Mutating an antibody Fv against a bacterial DNA repair methyltransferase

The target is a bacterial methylated-DNA--protein-cysteine methyltransferase, or a domain of it: MTQSSVHGSYLCYESPMGPILLAEKGGKLVRTDFMERSNPRVSPSLTEDFKQVKTRLLSETQKQLEEYFMGRRTEFELPYHLEGTGFQKQAWNTLMNIRYGETWSYAKQASRMGKPNATRAVGQANGRNPLTIIIPCHRVTGKNGSLTGYGSGLDRKQQLLELEEKFNPGQRHLS

The starting binder is an antibody Fv with heavy and light variable domains: VH: EVQLVESGGGLVQPGGSLRLSCAASGFTISDNAMTWVRQAPGKGLEWVSVILYDGSTNYADSVKGRFTISRHNSKNTLFLQMNSLRAEDTAVYYCARYHYRPKMDVWGQGTTVTVSS VL: DIQMTQSPSSLSASVGDRVTITCRASQSIFLLLNWYQQKPGKAPKLLIFAVDRLLTGAPSRFSGSGSGTDFTLTISSLQPEDFATYYCQQFGLESPSTFGQGTKLEIK

Predicted structure:
Amino acid sequence: MTQSSVHGSYLCYESPMGPILLAEKGGKLVRTDFMERSNPRVSPSLTEDFKQVKTRLLSETQKQLEEYFMGRRTEFELPYHLEGTGFQKQAWNTLMNIRYGETWSYAKQASRMGKPNATRAVGQANGRNPLTIIIPCHRVTGKNGSLTGYGSGLDRKQQLLELEEKFNPGQRHLS
Amino acid sequence: EVQLVESGGGLVQPGGSLRLSCAASGFTISDNAMTWVRQAPGKGLEWVSVILYDGSTNYADSVKGRFTISRHNSKNTLFLQMNSLRAEDTAVYYCARYHYRPKMDVWGQGTTVTVSS
Amino acid sequence: DIQMTQSPSSLSASVGDRVTITCRASQSIFLLLNWYQQKPGKAPKLLIFAVDRLLTGAPSRFSGSGSGTDFTLTISSLQPEDFATYYCQQFGLESPSTFGQGTKLEIK
Repeated sequence: MTQSSVHGSYLCYESPMGPILLAEKGGKLVRTDFMERSNPRVSPSLTEDFKQVKTRLLSETQKQLEEYFMGRRTEFELPYHLEGTGFQKQAWNTLMNIRYGETWSYAKQASRMGKPNATRAVGQANGRNPLTIIIPCHRVTGKNGSLTGYGSGLDRKQQLLELEEKFNPGQRHLS
Repeated sequence: EVQLVESGGGLVQPGGSLRLSCAASGFTISDNAMTWVRQAPGKGLEWVSVILYDGSTNYADSVKGRFTISRHNSKNTLFLQMNSLRAEDTAVYYCARYHYRPKMDVWGQGTTVTVSS
Repeated sequence: DIQMTQSPSSLSASVGDRVTITCRASQSIFLLLNWYQQKPGKAPKLLIFAVDRLLTGAPSRFSGSGSGTDFTLTISSLQPEDFATYYCQQFGLESPSTFGQGTKLEIK
């Protein structure tokens, strides 16, 4: 029995867009989330139940995120476990179909879930995304491409979209 | 053609008020982030305020509590209400828009505000 | 707020010269860094966004580079129409934006 199967582990990764909390339990990633320098309370319950330990999975998660921020990675290959309602998990799993450098509307996401009348509830589920960047809720925009609704703030959403546009092979061919 | 045209500038005494307008054509103002940027004579650019498409706003510290950004969607017009004006508010005021997609950066020609006794 | 410091404040150069202008941020910036050109009596004009993305229609002699706190605008072969004032900007959609103080590029 490994110690990680009894307790969770976390690591703070200093990214180009600010610190990101990386957390795993039982060999599966359970949280990635931007930490606000002005609001350190984002993680107090996590740190009480988790130990700050650099595990193989957290090191690999950090490595893949570093590659992503350099524009060298378009897809993540990480084991994860999602906790949430059935609707939330359906919304988050649907987000995984949005390709790097592509965006969907909230209405398109709801339609692809088979729940075209649930646009507001989809937005709420996206706002509770437990695995920021890895589950690409930043790739969902409002009507006419407007930037609305992002749990880590609109400046971060804009930066993620600019990054993906810059390094998107398809977008480079169009621009 | 996409255009922004500012108006409402002029000479005003310290403590006075002025309302700037920015008329947009060729695009829908509520689909965009709209900003005011000013430039004092012989000086650089200073960001003043933004209104996002959801109506949320932000302001530079130098103008908080005195200036109010707003828009009238049916008139396709952006406004800057300037109260308690000071000599250091003297500048050319530009309205500008930024839209992530499609990527466009559009500025108006500017309107001059002079605050002097 | 992030402070942006440009260097030099002014620069004299001849047509055909290679010109570099630098911009330093008070704290690290990822991608929201823009460059503007402003001619006397005119509104600023966006030249480069996201550090190094040249705006469609802007001359290819302009390029941007940099990361972290240090950023550079380069003009590879100066043309008569390039004599202007140049500004860098830390762009914030939701948060405050800040501009550098400007670099005036003059004919030698």

The site centers on a target helix running from Leu154 to Lys166 and the loop before it, from Asn144 to Gly153, with Pro16, Met17 and Phe69 alongside. It mixes nonpolar surface with glutamines and charged side chains, notably Asp155, Glu162 and Glu165. Binder residues are always labeled heavy or light, and unlabeled residues belong to the target. Numbering is sequential along each chain and follows no antibody scheme. All structures and changes in binding described here are predicted by computation, not measured.

Round 1. The mutation is light Leu32Asn, in CDR-L1, where the leucine rests against Gln158 and Gln159. The variant ranks far worse than the starting design, which remains the running best. It cannot be placed on the target with confidence, so its contacts are unknown. In this background, a small polar amide may be a poor substitute for leucine's packing.

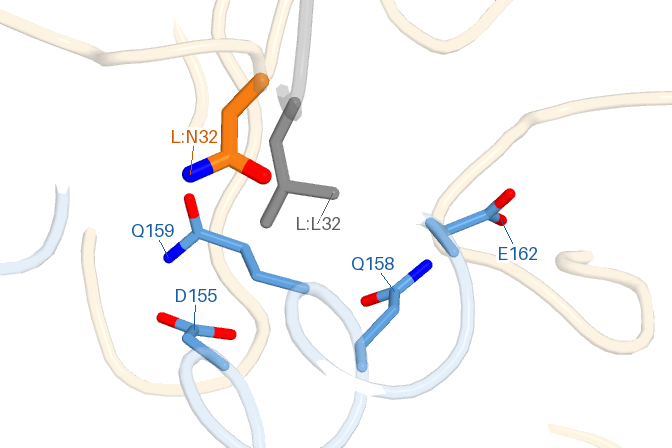
Light Leu32Asn is overlaid on the earlier pose near Asp155, Gln158, Gln159 and Glu162, with the old side chain gray, the new one orange and target residues blue. The close-ups each come from a single predicted structure, whose polar contacts are dashed; a bond that most other predictions lack is treated as absent in the text.

Round 2. Light Leu93Glu changes a CDR-L3 leucine that touches Leu147 and Gln158 and hydrogen-bonds through its backbone to Asp155. This is expected to hurt binding badly, and it is dropped. No reliable pose emerges. A plausible cause is that glutamate brings a negative charge into a partly nonpolar spot beside the acidic Asp155.

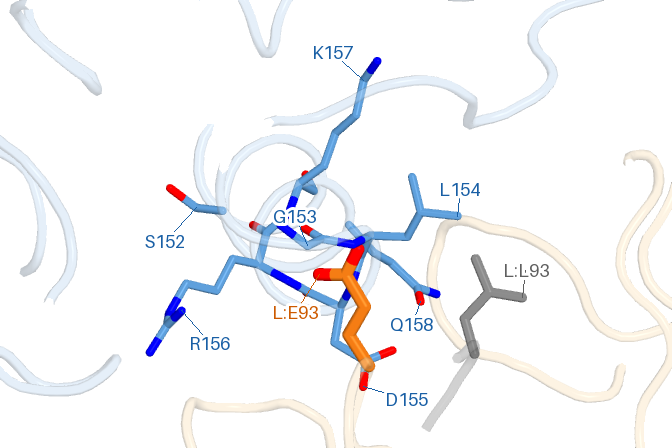
Light Leu93Glu is overlaid on the earlier pose beside target residues Ser152 through Gln158.

Round 3. Light Leu93Met replaces the same leucine, with its contacts to Leu147, Gln158 and Asp155. The ranking hardly moves, and leucine stays. Methionine keeps the backbone bond to Asp155 but loses the packing, while heavy Asp31 lets go of Asn144 and heavy Tyr100 of Leu147. Being nonpolar may matter more here than making those particular contacts.

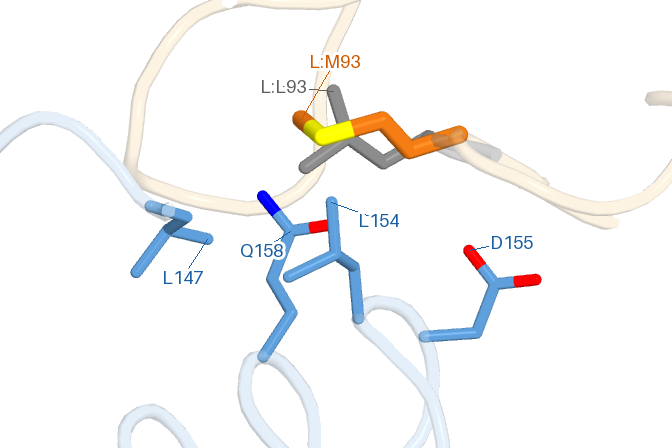
Light Leu93Met is shown with Leu147, Leu154, Asp155 and Gln158.

Round 4. Light Glu94Asp shortens a CDR-L3 residue that lies against Leu154, hydrogen-bonds to that residue's backbone, and bonds to Asp155 through its own backbone. The variant ranks level with the running best and is not adopted. Aspartate preserves these interactions and adds contact with Gly153 and a bond to the Asp155 backbone, while light Leu32 also reaches Asp155. The new carboxylate sits close to that of Asp155, however, and repulsion may cancel the gains.

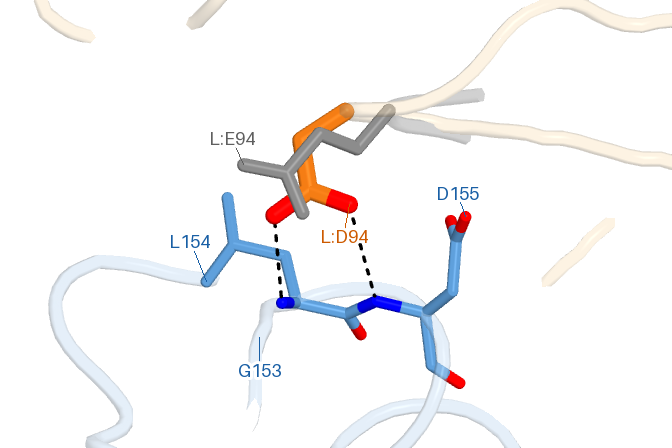
Light Glu94Asp appears beside Gly153, Leu154 and Asp155.

Round 5. In CDR-H2, heavy Tyr53Met replaces a ring that lies across Ser146, Leu147 and Thr148. Predicted binding is essentially unchanged, so tyrosine remains. Methionine touches only Leu147, which suggests that a nonpolar contact there supplies much of what this position offers.

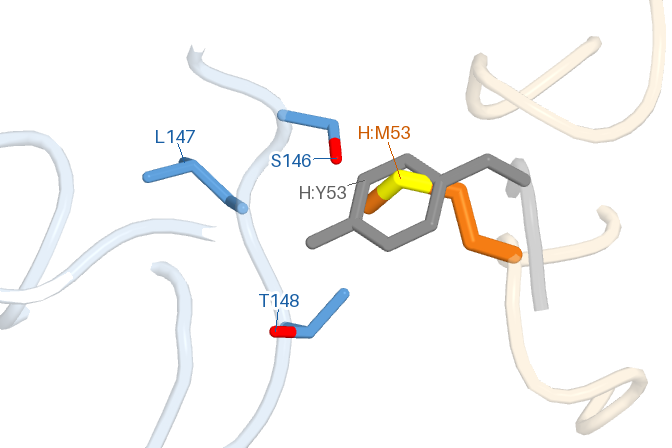
Heavy Tyr53Met is drawn with Ser146, Leu147 and Thr148.

Round 6. Light Phe91Asn removes a CDR-L3 ring that leans on Gln158. It ranks worse and is set aside. Asparagine only grazes Gln158, and a new backbone hydrogen bond from light Phe30 to Gln159 does not make up the difference. The likely cost is the loss of hydrophobic bulk, which may help support the loop.

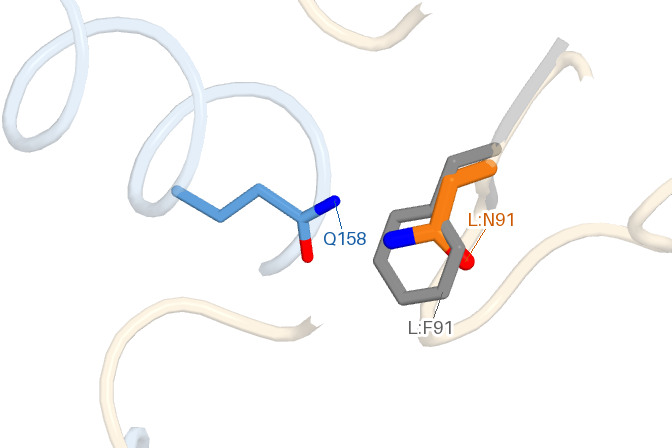
Light Phe91Asn is shown next to Gln158.

Round 7. Light Leu33Phe alters a CDR-L1 residue that has no lasting contact with the target. The mutation is expected to help, and the variant becomes the running best. Phenylalanine makes no stable contact either, but new packing appears elsewhere: heavy Tyr53 with Leu154, light Leu32 with Asp155, and light Glu94 with Gly153. The larger side chain probably acts indirectly, adjusting how the binding loops sit.

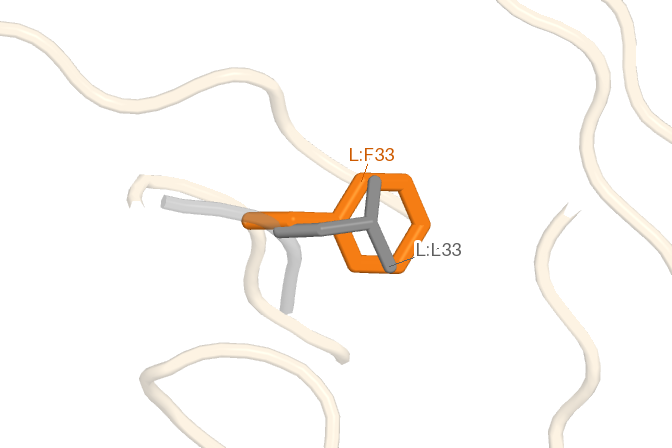
Light Leu33Phe is shown with no target residue near enough to draw.

Round 8. Light Leu31Trp, made on the design that now carries light Phe33, replaces a CDR-L1 leucine that contacts Glu162 and Leu163 and bonds through its backbone to Gln159. The result ranks far worse, and leucine is retained. The prediction settles on no trustworthy pose. Tryptophan may simply be too large for a position held so close to the helix.

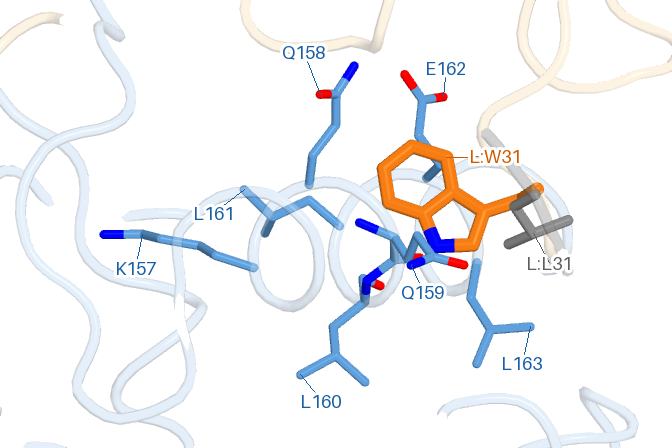
Light Leu31Trp is overlaid on the earlier pose along target residues Lys157 through Leu163.

Round 9. Light Phe49Asn changes a framework residue whose ring sits against Glu162. It is expected neither to help nor to hurt, and the running best stands. Asparagine hydrogen-bonds to Glu162, and light Arg53 gains a salt bridge to the same glutamate. Polar interactions seem to replace the ring's packing at roughly equal value.

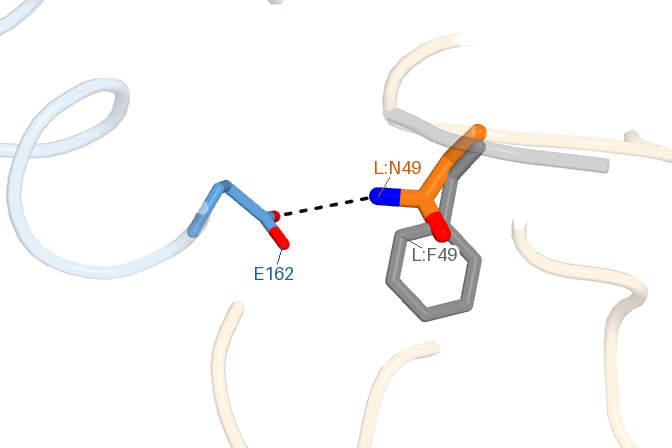
Light Phe49Asn appears with Glu162.

Round 10. Light Leu32Tyr replaces a leucine that now touches Asp155 as well as Gln158 and Gln159. This variant ranks far below the running best and is discarded. Its placement is too uncertain for contacts to be read. A long, rigid aromatic side chain may not fit between CDR-L1 and the helix.

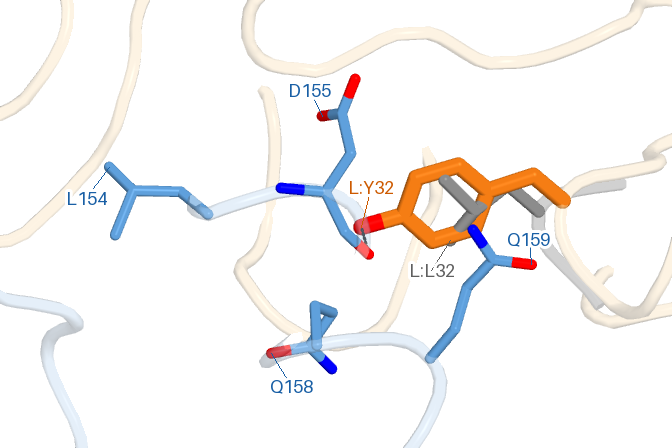
Light Leu32Tyr is drawn with Leu154, Asp155, Gln158 and Gln159.

Round 11. Light Glu94Leu swaps out the glutamate that contacts Gly153 and Leu154 and hydrogen-bonds to the Leu154 backbone and to Asp155. The change is expected to hurt, so glutamate stays. Leucine keeps only its backbone bond to Asp155, and neighboring light Ser95 loses its own backbone bond to that residue. Since aspartate is tolerated, the position probably needs a side chain that can accept a hydrogen bond from the backbone NH groups exposed at the start of a helix.

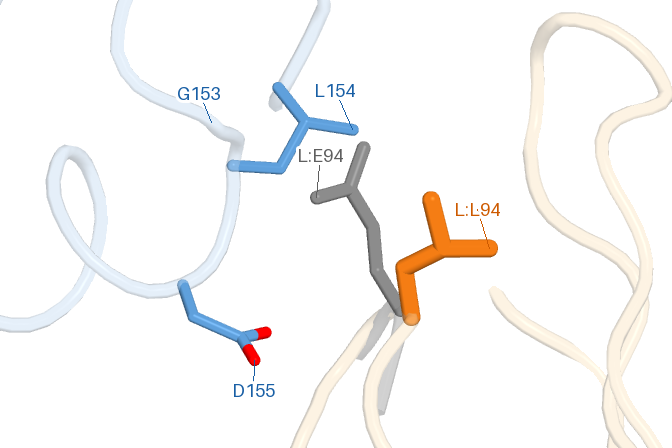
Light Glu94Leu is shown beside Gly153, Leu154 and Asp155.

Round 12. Heavy Leu52Phe enlarges a CDR-H2 residue that just brushes Leu154. It ranks much worse and is not kept. Phenylalanine finds no consistent target contact, and light Ser95 loses its backbone bond to Asp155, although heavy Arg101 gains a salt bridge to Glu162. The ring may disturb nearby loops, but the contacts do not fully explain so large a drop.

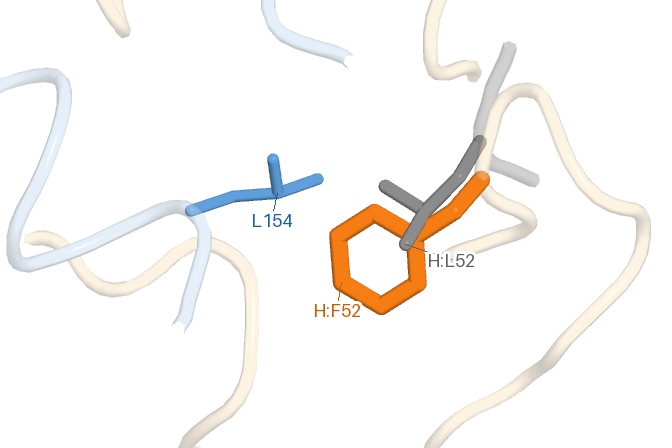
Heavy Leu52Phe appears with Leu154.

Round 13. In CDR-L2, light Asp52Ser replaces an aspartate that forms a salt bridge with Lys166. The two designs rank about equally, and aspartate remains. Serine makes no lasting contact. Light Arg53 gains a salt bridge to Glu162, while heavy Tyr53 loses touch with Thr148 and light Leu93 with Leu147. The Lys166 bridge may be worth little, as is common at protein surfaces, or the new bridge may compensate.

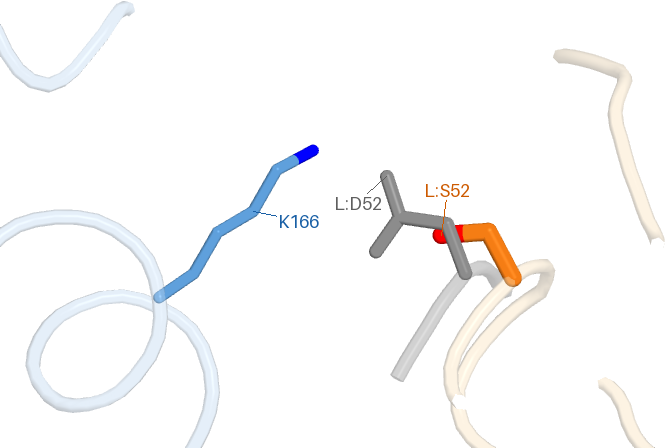
Light Asp52Ser is drawn with Lys166.

Round 14. Light Phe91Leu exchanges the ring resting on Gln158 for a branched aliphatic side chain. No real change in binding is predicted, and phenylalanine stays. Leucine scarcely reaches Gln158, and light Leu93 loses its contact with Leu147. Asparagine in round 6 has equally faint contact with Gln158 yet ranks worse, so hydrophobic character seems to count for more than that contact.

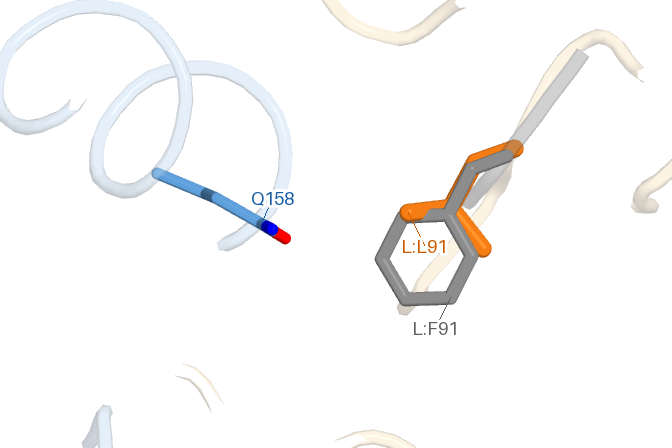
Light Phe91Leu is shown next to Gln158.

Round 15. Light Leu93Asn replaces a leucine that, in the running best, nestles against Leu147 and Leu154 and bonds through its backbone to Asp155. It is expected to hurt greatly and is dropped. That backbone bond survives, but the packing goes, light Phe91 leaves Gln158, and light Ser95 loses its backbone and side-chain bonds to Asp155. Taken with glutamate and methionine, this suggests that a nonpolar side chain here keeps CDR-L3 seated.

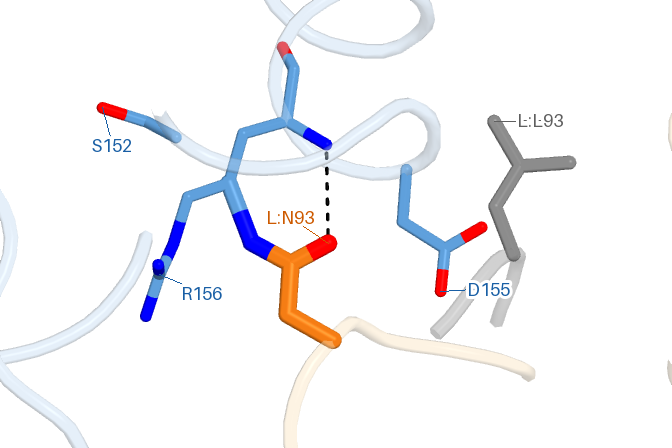
Light Leu93Asn is shown with Ser152, Asp155 and Arg156, with the earlier binder overlaid on the new pose.

Round 16. Light Leu32Asn, the mutation of round 1, is applied to the current running best, where the leucine contacts Asp155, Gln158 and Gln159. It ranks better and is carried forward. Asparagine lies against Gln159 and bonds to it through the backbone, giving up Asp155 and Gln158, while light Leu93 loses contact with Leu147. The backgrounds in the two rounds differ only by light Leu33Phe, so that ring may position the loop to suit a compact polar neighbor. Because round 1 yields no dependable pose, some of the reversal could also reflect uncertainty in the prediction.

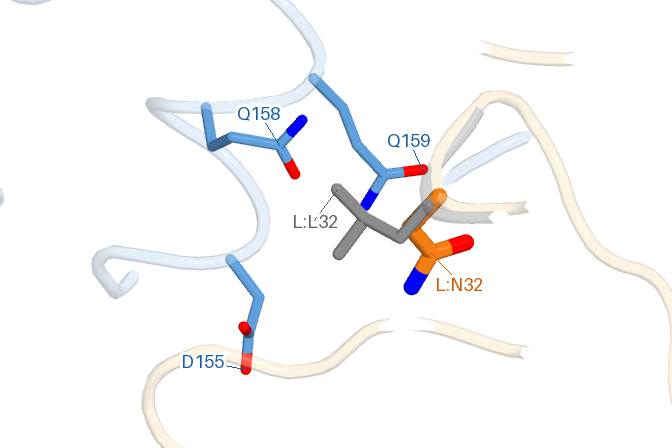
Light Leu32Asn appears with Asp155, Gln158 and Gln159.

Round 17. Light Asn32His replaces the new asparagine, with its packing and backbone bond to Gln159. The variant ranks worse, so asparagine stays. Histidine spreads across Asp155, Gln158 and Gln159, much as leucine does, but lacks the backbone bond. Its ring may hold the loop away from that bond, in which case touching more residues is a poor trade.

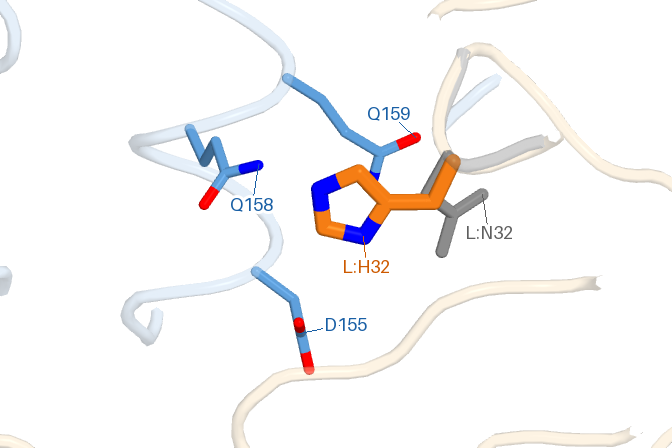
Light Asn32His is drawn with Asp155, Gln158 and Gln159.

The best design overall is that of round 16, carrying light Leu33Phe and light Leu32Asn. It ranks far better than the start, and its interface is predicted with confidence.

Its sequence is: VH: EVQLVESGGGLVQPGGSLRLSCAASGFTISDNAMTWVRQAPGKGLEWVSVILYDGSTNYADSVKGRFTISRHNSKNTLFLQMNSLRAEDTAVYYCARYHYRPKMDVWGQGTTVTVSS VL: DIQMTQSPSSLSASVGDRVTITCRASQSIFLNFNWYQQKPGKAPKLLIFAVDRLLTGAPSRFSGSGSGTDFTLTISSLQPEDFATYYCQQFGLESPSTFGQGTKLEIK

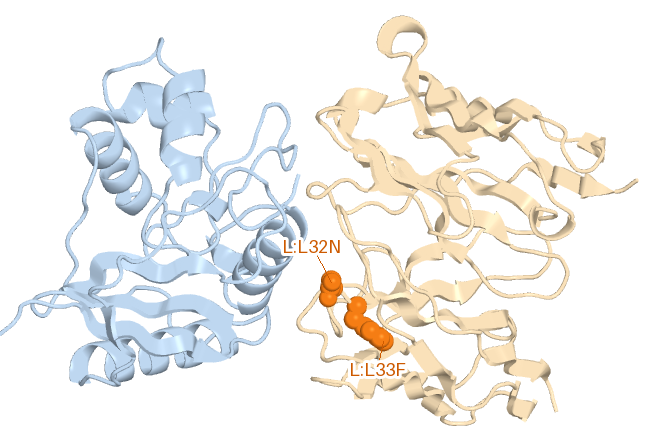
The whole final complex is shown with the target pale blue, the binder pale orange and the side chains that differ from the start as orange spheres.

Against this target, the predictions favor a binder that holds the helix with CDR-L1 and CDR-L3. In CDR-L1, light Phe30 covers the nonpolar patch of Pro16, Met17, Phe69 and Leu163, though no mutation tests it. Light Leu31 lies against Glu162 and Leu163, and the backbones of light Leu31 and light Asn32 bond to Gln159. That asparagine is favored only alongside light Phe33, which appears to work from behind the interface.

In CDR-L3, the predictions favor nonpolar side chains at light 91 (phenylalanine or leucine) and light 93 (leucine or methionine), and a hydrogen-bond acceptor at light 94 (glutamate or aspartate) facing the start of the helix. The backbone bond from light Ser95 to Asp155 looks worth preserving, since each variant seen to lose it ranks worse.

The surrounding positions are more forgiving: methionine at heavy 53, asparagine at light 49 and serine at light 52 each leave predicted binding about the same. Heavy Tyr100 covers Leu147 and Leu161, heavy Lys103 pairs with Glu162, and heavy Arg101 and light Arg53 pair with Glu165, although the value of these contacts is untested. What the predictions disfavor is aromatic bulk at light 31, light 32 and heavy 52, polar replacements at light 91 and light 93, and a purely nonpolar side chain at light 94.